How a Plant CHCH Domain Is Gripped: Swaps at a Helical Binder Interface

A phenylalanine stands at the start of one of this target's helices, directly after an arginine at the end of a loop. Together they offer a binder a flat greasy ring beside a positive charge, and most of what follows concerns how a partner meets such mixed ground. The target is a CHCH domain-containing protein from green plants, and the binder is a small helical protein of 94 residues.

Target sequence: MAEGQAPPPTSAVLMSLSKHIAVRCAKVSRVYMACKDKDANPQTCLEQGDAVTSCVIDLLKEVNAKCPEQLKAYYECMDYYSNRFTKCRKEQTDFEESCPVS
Starting binder sequence: KLSKSEKLAAYLFRILIQFEKGGGKDAEEFEEFLEEIEEEVEEEEEEDEEVVKLVKKLIKEFRKEIKDGKLDAKVIIKKQSKAFKKLDKIEEEE

Co-folded model of the target and the binder:
């Protein structure tokens, strides 16, 4: 499957993936948060932050390859409504049915 | 089916994403977003009362920090980390 047309991870794209990120990237996210809890300096925890970013980008590519039309409909709705996700429930349902959170 | 920890993470990630939008400069837009999270959490079934309580407590704390002019990403991450630790304790007792 081709991954060459994955959208950039704008806030709308990331918001659309929030449940998937919470499941797929749970460990790296918890490690990152624990590191930042000890030291919030922007120059610390860079390896942990890179792990989160890599996990999210890989997930985005996988989701875009699996259900590109449903993902696009959802993040375009989110972008149009400035992340007011209550306005995009139909698109969310269609997306989550096509790409179940796992 | 999402676990309680995964449900909490999804809400908290949405809050962080929205805060980082616009560089954290639009407190009114962020407060409106917090209201949407609160509505969403109340629409979920009550079977996950621990998640509902933690999210509502965080939102109340974030509103206080906004009012005091103190909210930044560092405060958000620290309070979210505390919420996960509380949930972990609850789940260990189960």
């Amino acid at each position: 499957m081709a991954e060459g047309q994955a959208p950039p991870p704008t806030s709308a794209v990331l918001m659309s993936l929030s449940k998937h990120i919470a499941v797929r990237c749970a460990k790296v996210s918890r490690v990152y948060m624990a590191c930042k809890d000890k030291d919030a300096n922007p120059q610390t925890c860079l390896e942990q932050g890179d792990a989160v970013t890599s996990c999210v980008i890989d997930l985005l590519k996988e989701v875009n390859a699996k259900c590109p039309e449903q993902l696009k409909a959802y993040y375009e709705c989110m972008d149009y409504y400035s992340n007011r996700f209550t306005k995009c429930r139909k698109e969310q349902t269609d997306f989550e049915e096509s790409c179940p959170v796992s | 089916k999402l676990s309680k920890s995964e449900k909490l993470a999804a809400y908290l990630f949405r809050i962080l994403i929205q805060f980082e939008k616009g560089g954290g400069k639009d407190a009114e837009e962020f407060e409106e977003f917090l209201e949407e999270i609160e509505e969403e959490v109340e629409e979920e079934e009550e079977e996950d009362e621990e998640v509902v309580k933690l999210v509502k407590k965080l939102i109340k704390e974030f509103r206080k920090e906004i009012k005091d002019g103190k909210l930044d990403a560092k405060v958000i991450i620290k309070k979210q980390s505390k919420a996960f630790k509380k949930l972990d304790k609850i789940e260990e007792e189960e």

The phenylalanine is F85 and the arginine R84. Around them the target presents nonpolar side chains (L14, M15, I21, V23, M33), small or polar ones (S11, S18, A22, N83, T86) and charged ones (K19, R30, D37, R89). In the starting binder, helix 1 lies along S11 to V23, helix 2 meets R84, F85, T86 and R89, and helix 4 reaches R30, M33, K36 and D37.

The structures, and every verdict on binding, are computed, resting on how a structure prediction model scored the interface; nothing here is measured, and whether any design truly binds is unknown. Each candidate combines several swaps and is compared with the parent sequence, the best design so far. A candidate predicted to be better becomes the new parent; otherwise its swaps are dropped.

The first candidate carries S5A, F13V and I17W, all in helix 1. In the parent sequence, binder F13 rests on target S18 and I21, I17 on S11, L14 and M15, and S5 makes only a faint contact with R30. In our computational screen, this trio is predicted to weaken binding greatly, and the parent stands. The model cannot place the complex with confidence, so no new contacts can be read. Tryptophan is much larger than isoleucine and may not fit at position 17, though the swaps are not separated.

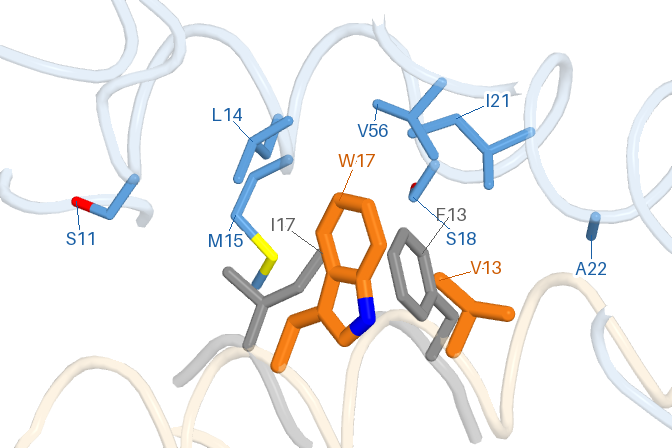
Close-up of I17W and F13V near target residues S11, L14, M15, S18 and I21, with the old side chains gray, the new ones orange and the target's residues blue. In every panel, a dashed line is a polar contact in that particular model; the discussion ignores those that don't recur across predictions.

The next candidate joins E6S and F13P in helix 1 to K21F in the loop after it. Binder E6 lies against target V23, F13 against S18 and I21, and K21 against S11. On the matter of these three swaps, predicted binding suffers badly, and none is kept. The binder settles in a shifted position: S6 loses its steady contact, P13 meets S29, and F21 meets V52. Proline disturbs helix hydrogen bonding, which may contribute to the shift.

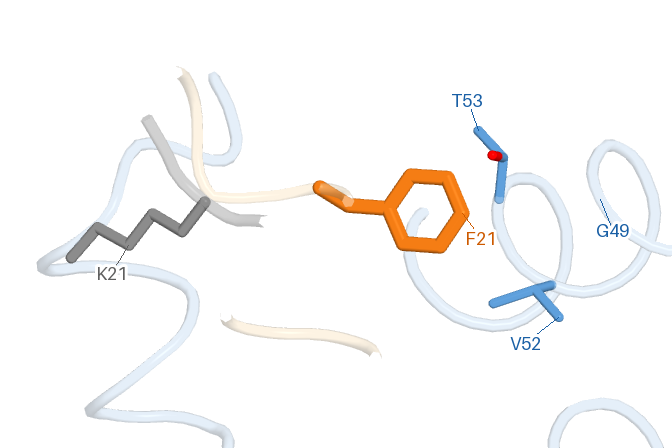
Close-up of K21F near target residues G49, V52 and T53, with the old binder laid onto the new pose.

Another candidate brings L2Q, I17Q and I77V. Binder L2, in the leading loop, touches target K19 and V101; I17 sits on S11, L14 and M15; I77, in helix 4, rests on K36. L2Q, I17Q and I77V in the binder: by prediction, likely a far poorer binder than the parent sequence, which remains in place. No trustworthy arrangement emerges, so the contacts cannot explain the result. Glutamine is polar, and that may suit the nonpolar L14 and M15 poorly.

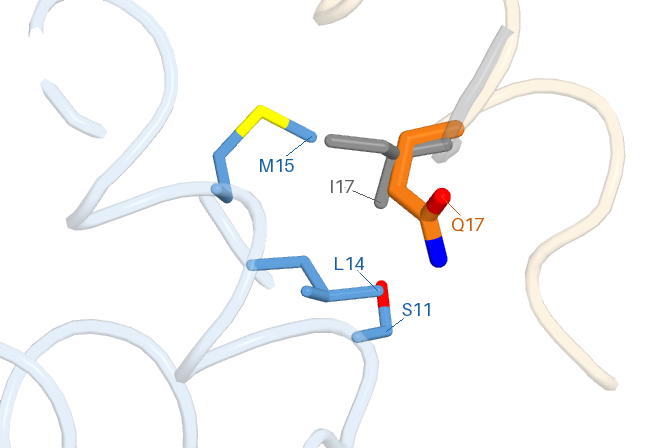
Close-up of I17Q beside target residues S11, L14 and M15.

Then come A9S in helix 1 and F33I with E36Y in helix 2. Binder A9 touches target A22, and F33 touches M15 and F85. E36 is busier: it contacts R84, F85 and T86, forms a salt bridge with R84, and hydrogen-bonds to T86 and to the backbone of F85. The target bound by this variant is predicted to associate less readily than with the parent sequence, which is retained. S9 and I33 keep their predecessors' contacts, while Y36 touches N83, R84 and F85 without the salt bridge or hydrogen bonds. Tyrosine carries no negative charge to pair with R84, a likely part of the loss.

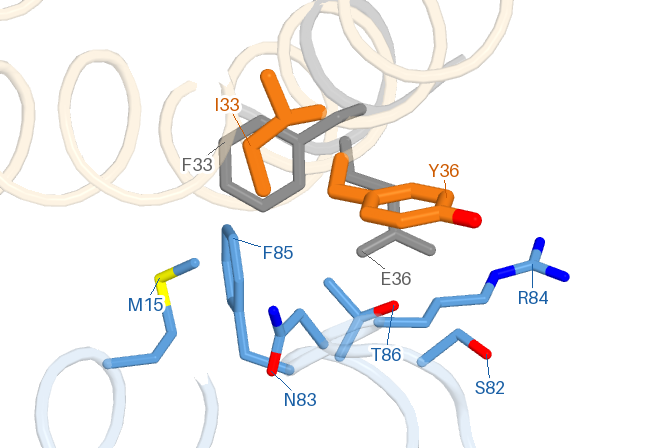
Close-up of E36Y and F33I near target residues M15, N83, R84, F85 and T86.

E6Q, I17V and E36D form the next candidate. In the parent sequence, binder E6 meets target V23, I17 meets S11, L14 and M15, and E36 holds its cluster of bonds at R84, F85 and T86. In silico, the three together should leave affinity for the target about the same, so the parent is unchanged. Each new residue keeps the contacts of the old one, and D36 retains both the salt bridge and the hydrogen bonds. The swaps are mild in size, and aspartate keeps glutamate's charge, which probably explains the tolerance.

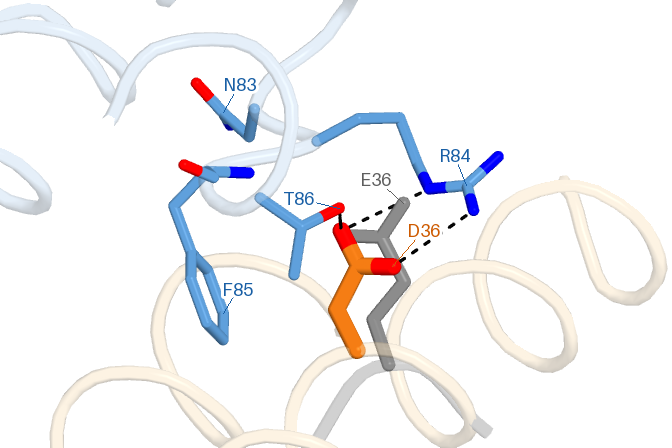
Close-up of E36D near target residues N83, R84, F85 and T86.

A further candidate has R14P in helix 1, with F33I and I37F in helix 2. Binder R14 contacts target M15 and S18 and hydrogen-bonds to S18, although its positive charge lies close to that of K19. F33 touches M15 and F85, and I37 touches F85. This combination is predicted to be a heavy loss for binding, and the parent sequence carries on without it. The model offers no reliable pose to inspect. Proline within helix 1 may disturb the helix, and it also lacks arginine's hydrogen-bonding side chain.

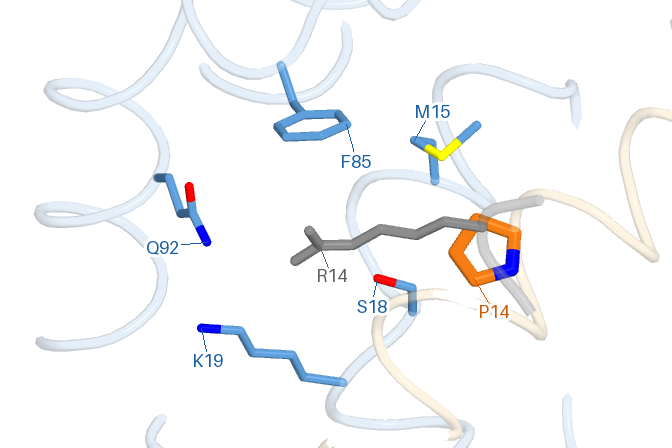
Close-up of R14P near target residues M15, S18, K19 and F85, with the variant laid onto the parent's pose.

E6D, I17V and E40V come together next. Binder E6 lies on target V23 and I17 on S11, L14 and M15, while E40, in helix 2, touches F85 and forms a salt bridge with R89. In our computational screen, this set is predicted to leave binding about unchanged, and the parent stays as it is. D6 and V17 repeat the old contacts. V40 still touches F85 but, being uncharged, cannot pair with R89; binder E44 now makes a salt bridge there, which may compensate.

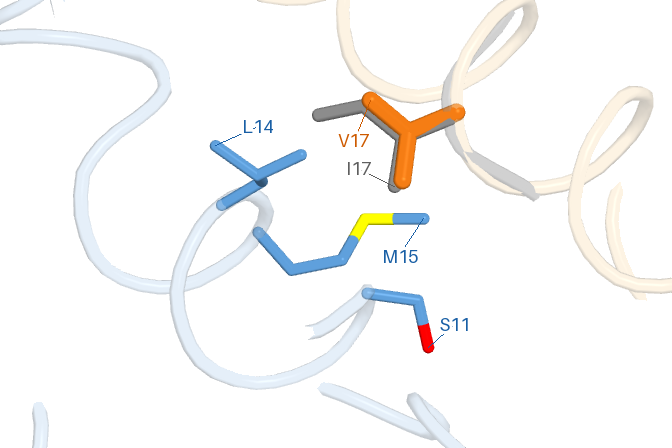
Close-up of I17V beside target residues S11, L14 and M15.

The following candidate pairs A9P in helix 1 with Q80S and K85D in helix 4. Binder A9 touches target A22, Q80 brushes M33, and K85 forms a salt bridge with D37. On the matter of these swaps, predicted binding suffers, and they are set aside. P9 still meets A22, but S80 and D85 have no steady contact. F13 moves off S18 towards A22, S29 and M33, and K74 loses A40. Aspartate shares D37's negative charge, so repulsion probably replaces attraction there.

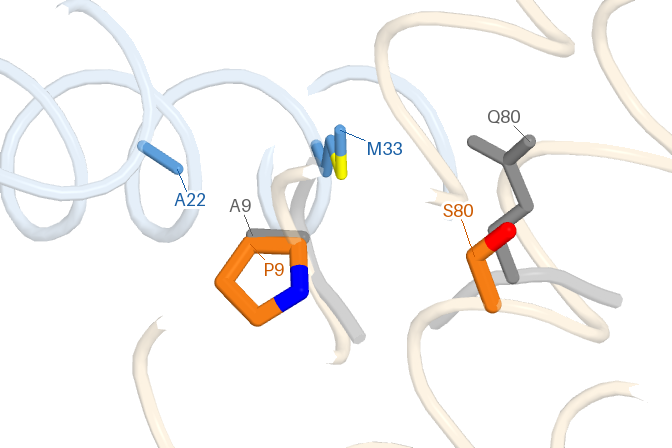
Close-up of A9P and Q80S near target residues A22 and M33.

Now A10T in helix 1, F33W in helix 2 and I66L in helix 3 are tried. Binder A10 rests on target K19 and F33 on M15 and F85, while I66 touches nothing on the target. A10T, F33W and I66L in the binder: by prediction, likely a better binder than the parent sequence, so all three carry forward. W33 keeps M15 and F85 and adds a hydrogen bond from its side chain to the backbone of N83. T10 reaches S18 as well as K19, and L66 remains clear of the target. Tryptophan offers both an aromatic surface and a polar group, which plausibly suits this spot.

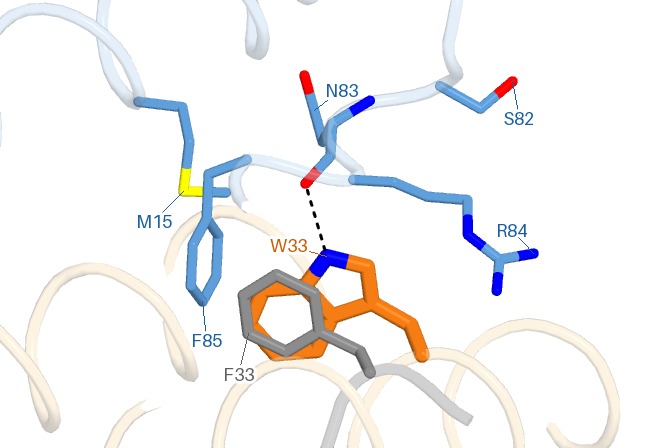
Close-up of F33W near target residues M15, N83, R84 and F85.

On this new parent, L2A, E6Y and K85L are combined. Binder L2 touches target K19, E6 touches V23, and K85 pairs with D37. The target is predicted to associate far less readily with this variant than with the parent sequence, which is kept. Y6 actually spreads over K19, A22, V23 and V101, but A2 and L85 lose their contacts, as do R14 with F85 and E39 with T86. Leucine has no charge to offer D37, a probable part of the cost; more contact at position 6 does not rescue the design.

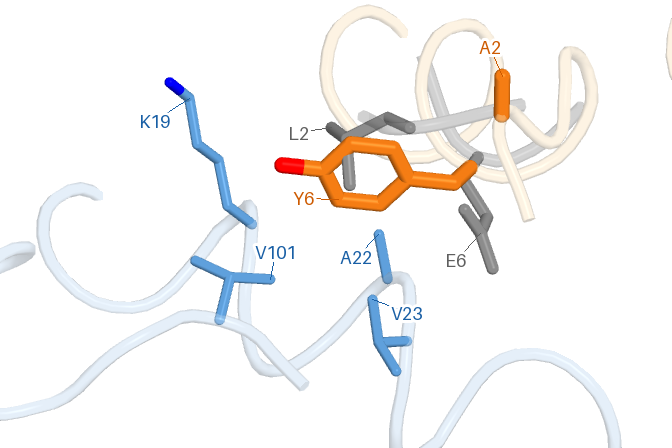
Close-up of E6Y and L2A near target residues K19, A22, V23 and V101.

K1S in the leading loop, F13T in helix 1 and A73E in helix 4 follow. Binder F13 now rests on target I21 alone, while K1 and A73 touch nothing on the target. In silico, this trio should raise affinity for the target, and all three swaps join the parent sequence. T13 contacts both S18 and I21, though T10 gives up S18; S1 and E73 remain out of contact. Threonine is smaller than phenylalanine and partly polar, which may suit a place between a serine and an isoleucine.

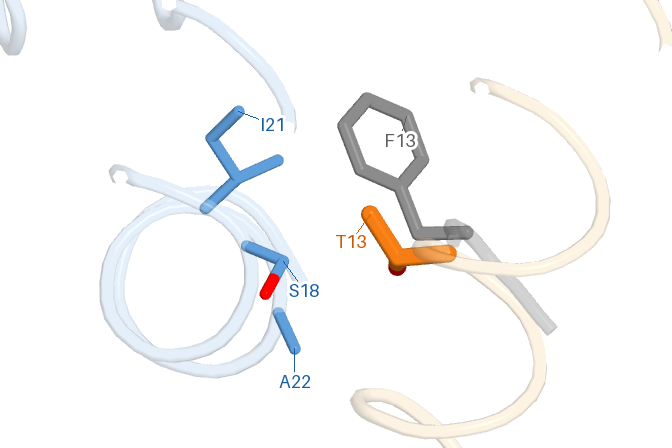
Close-up of F13T near target residues S18, I21 and A22.

R14Y in helix 1 is then joined by S81T and D88S in helix 4. Binder R14 contacts target M15, S18 and F85 and hydrogen-bonds to S18; S81 touches M33 and D37; D88 forms a salt bridge with R30. This candidate is predicted to be a severe loss for binding, and its swaps go no further. The binder shifts, Y14 finds no steady contact, and W33 loses N83 and F85. T81 keeps its neighbors, but S88 only grazes R30. Serine is uncharged and cannot maintain that salt bridge, probably one cost among several.

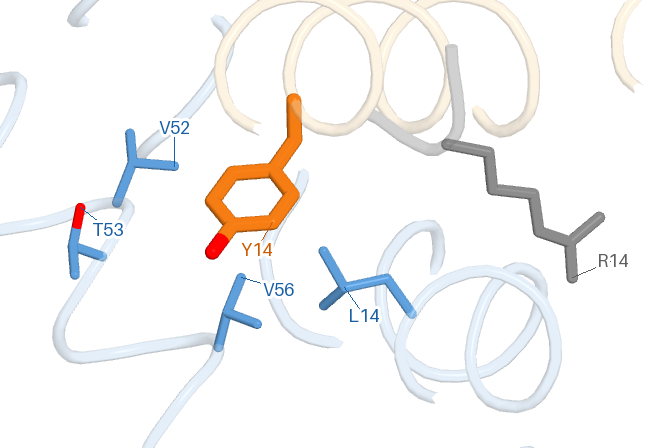
Close-up of R14Y near target residues L14, V52, T53 and V56, with the old binder laid onto the new pose.

L2V, Q80N and S81P make up another candidate. Binder L2 lightly touches target V23 and V101, Q80 grazes M33, and S81 sits on M33 and D37. In our computational screen, the three are predicted to weaken binding greatly, and the parent sequence is unaltered. No dependable pose results, so the loss cannot be traced to particular contacts. Proline at position 81 may disturb helix 4.

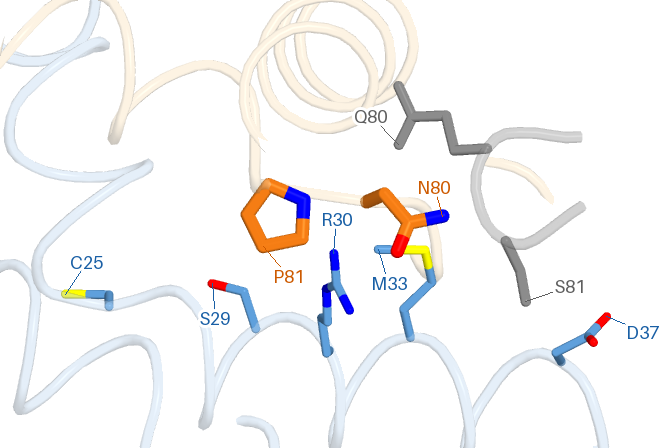
Close-up of S81P and Q80N near target residues S29, R30, M33 and D37, with the variant laid onto the parent's pose.

Next, T13E and R14I in helix 1 meet E36D in helix 2. Binder T13 touches target S18 and I21; R14 contacts M15, S18 and F85 and hydrogen-bonds to S18; E36 holds R84, F85 and T86. On the matter of this trio, predicted binding suffers heavily, and the parent is retained. E13 lies on I21 and A22, I14 keeps M15 and F85 but not S18, and D36 is reduced to its salt bridge with R84. Isoleucine cannot make arginine's hydrogen bond to S18, a likely contributor.

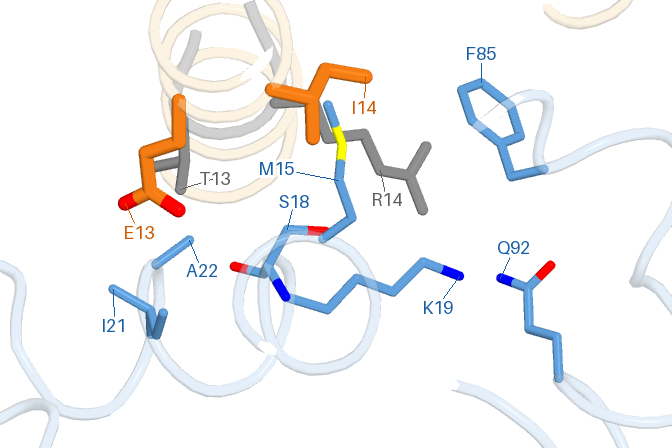
Close-up of R14I and T13E near target residues M15, S18, I21, A22 and F85.

E36D is now accompanied by D68K in helix 3 and E94Q at the tail. Binder E36 has its salt bridge to target R84 and hydrogen bonds to T86, side chain and backbone; D68 and E94 are out of reach of the target. E36D, D68K and E94Q in the binder: by prediction, likely a better binder than the parent sequence, and all three are adopted. D36 keeps the earlier bonds and adds one to the backbone of F85, while binder E35 gains a salt bridge with R84. Two acids near one arginine is favorable charge pairing, which may help; K68 and Q94 still touch nothing.

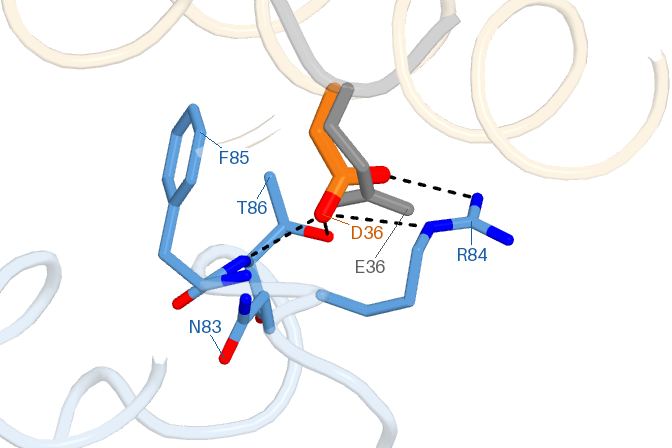
Close-up of E36D near target residues N83, R84, F85 and T86.

The next candidate carries E6K, W33F and D36E, the last two restoring residues of the starting design. Binder E6 lies on target V23; W33 covers M15, N83, R84 and F85 and hydrogen-bonds to the backbone of N83; D36 holds R84, F85 and T86. The target is predicted to associate less readily with this variant than with the parent sequence, which is kept. K6 still meets V23, but F33 touches only M15 and F85, E36 loses its bonds to the target's backbone, and E35 no longer pairs with R84. Phenylalanine has no polar group to replace tryptophan's hydrogen bond, which may be part of the loss.

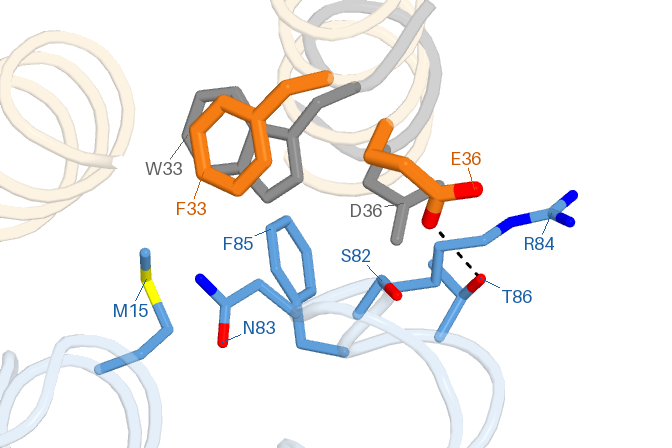
Close-up of D36E and W33F near target residues M15, N83, R84, F85 and T86.

E6Q, T10A and T13F are gathered in helix 1. Binder E6 touches target V23, T10 touches K19, and T13 touches S18 and I21. In silico, these swaps should lower affinity for the target, so they are dropped. Q6 and A10 keep their contacts, whereas F13 meets I21, A22 and S29 and leaves S18; the E35 pairing with R84 also disappears. Phenylalanine's bulk and lack of a polar group may suit the surroundings of S18 less well.

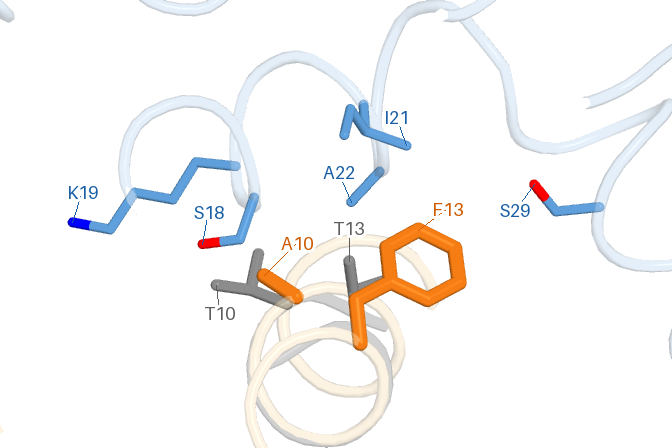
Close-up of T13F and T10A near target residues S18, K19, I21, A22 and S29.

The last candidate combines E6I, I37A and K85R. Binder E6 lies on target V23, I37 on F85, and K85 pairs with D37. This set is predicted to be a major loss for binding, and the parent sequence stands. I6 still touches V23 and R85 still pairs with D37, but A37 has no steady contact. R14 leaves S18, and E35 loses R84. Alanine is probably too small to cover F85 as isoleucine does.

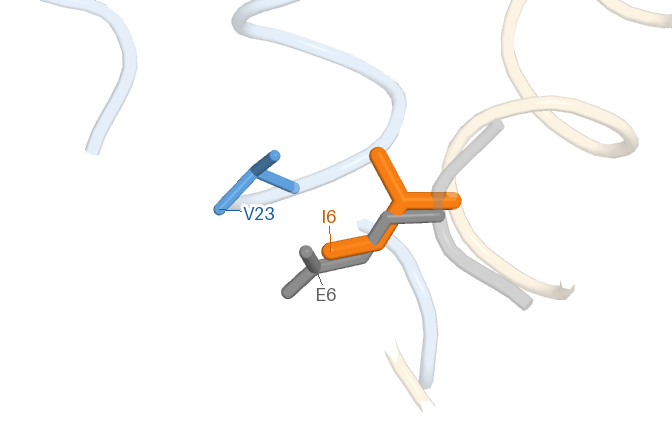
Close-up of E6I beside target residue V23.

The best design overall is therefore the parent that gained E36D, D68K and E94Q, on top of A10T, F33W, I66L, K1S, F13T and A73E. It is predicted to bind far better than the starting design, and its modelled interface is a confident one.

Final binder sequence: SLSKSEKLATYLTRILIQFEKGGGKDAEEFEEWLEDIEEEVEEEEEEDEEVVKLVKKLIKEFRKELKKGKLDEKVIIKKQSKAFKKLDKIEEEQ

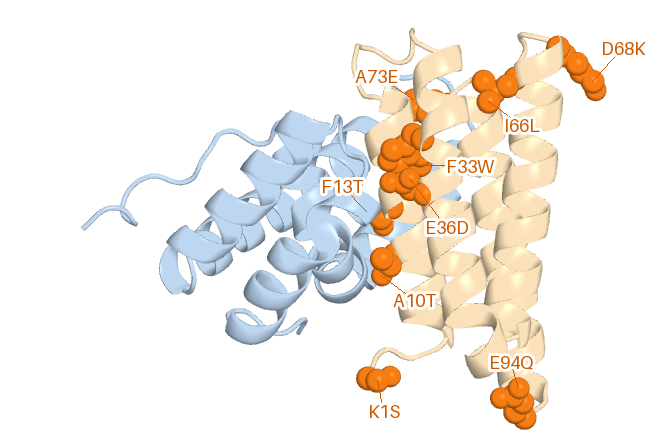
The whole final complex, with the target pale blue, the binder pale orange and the side chains that differ from the start shown as orange spheres.

What does this target want from a binder? Around F85, the predictions favor tryptophan at binder position 33, with isoleucine at 37 covering the same ring; the candidates with isoleucine at 33, or with alanine or phenylalanine at 37, all fare worse. Position 36 wants an acid for R84 and T86. Aspartate and glutamate both serve, and aspartate's benefit depends on its company. An acid at 40 pairs with R89, but a set with valine there holds level.

Along helix 1, the predictions favor arginine at 14, despite nearby K19: proline, tyrosine and isoleucine each appear in heavy losses. Position 17 accepts isoleucine or valine against L14 and M15, while tryptophan and glutamine occur in poor designs. Threonine at 13 and 10 belongs to the best design. Position 6 is harder to read, since contact with V23 persists through both level and losing candidates.

On helix 4, lysine at 85 and aspartate at 88 supply charges opposite to D37 and R30. Replacing them with uncharged or like-charged residues is best avoided, as is proline within the binding helices. Because swaps were always tested together, these are leanings, not isolated effects.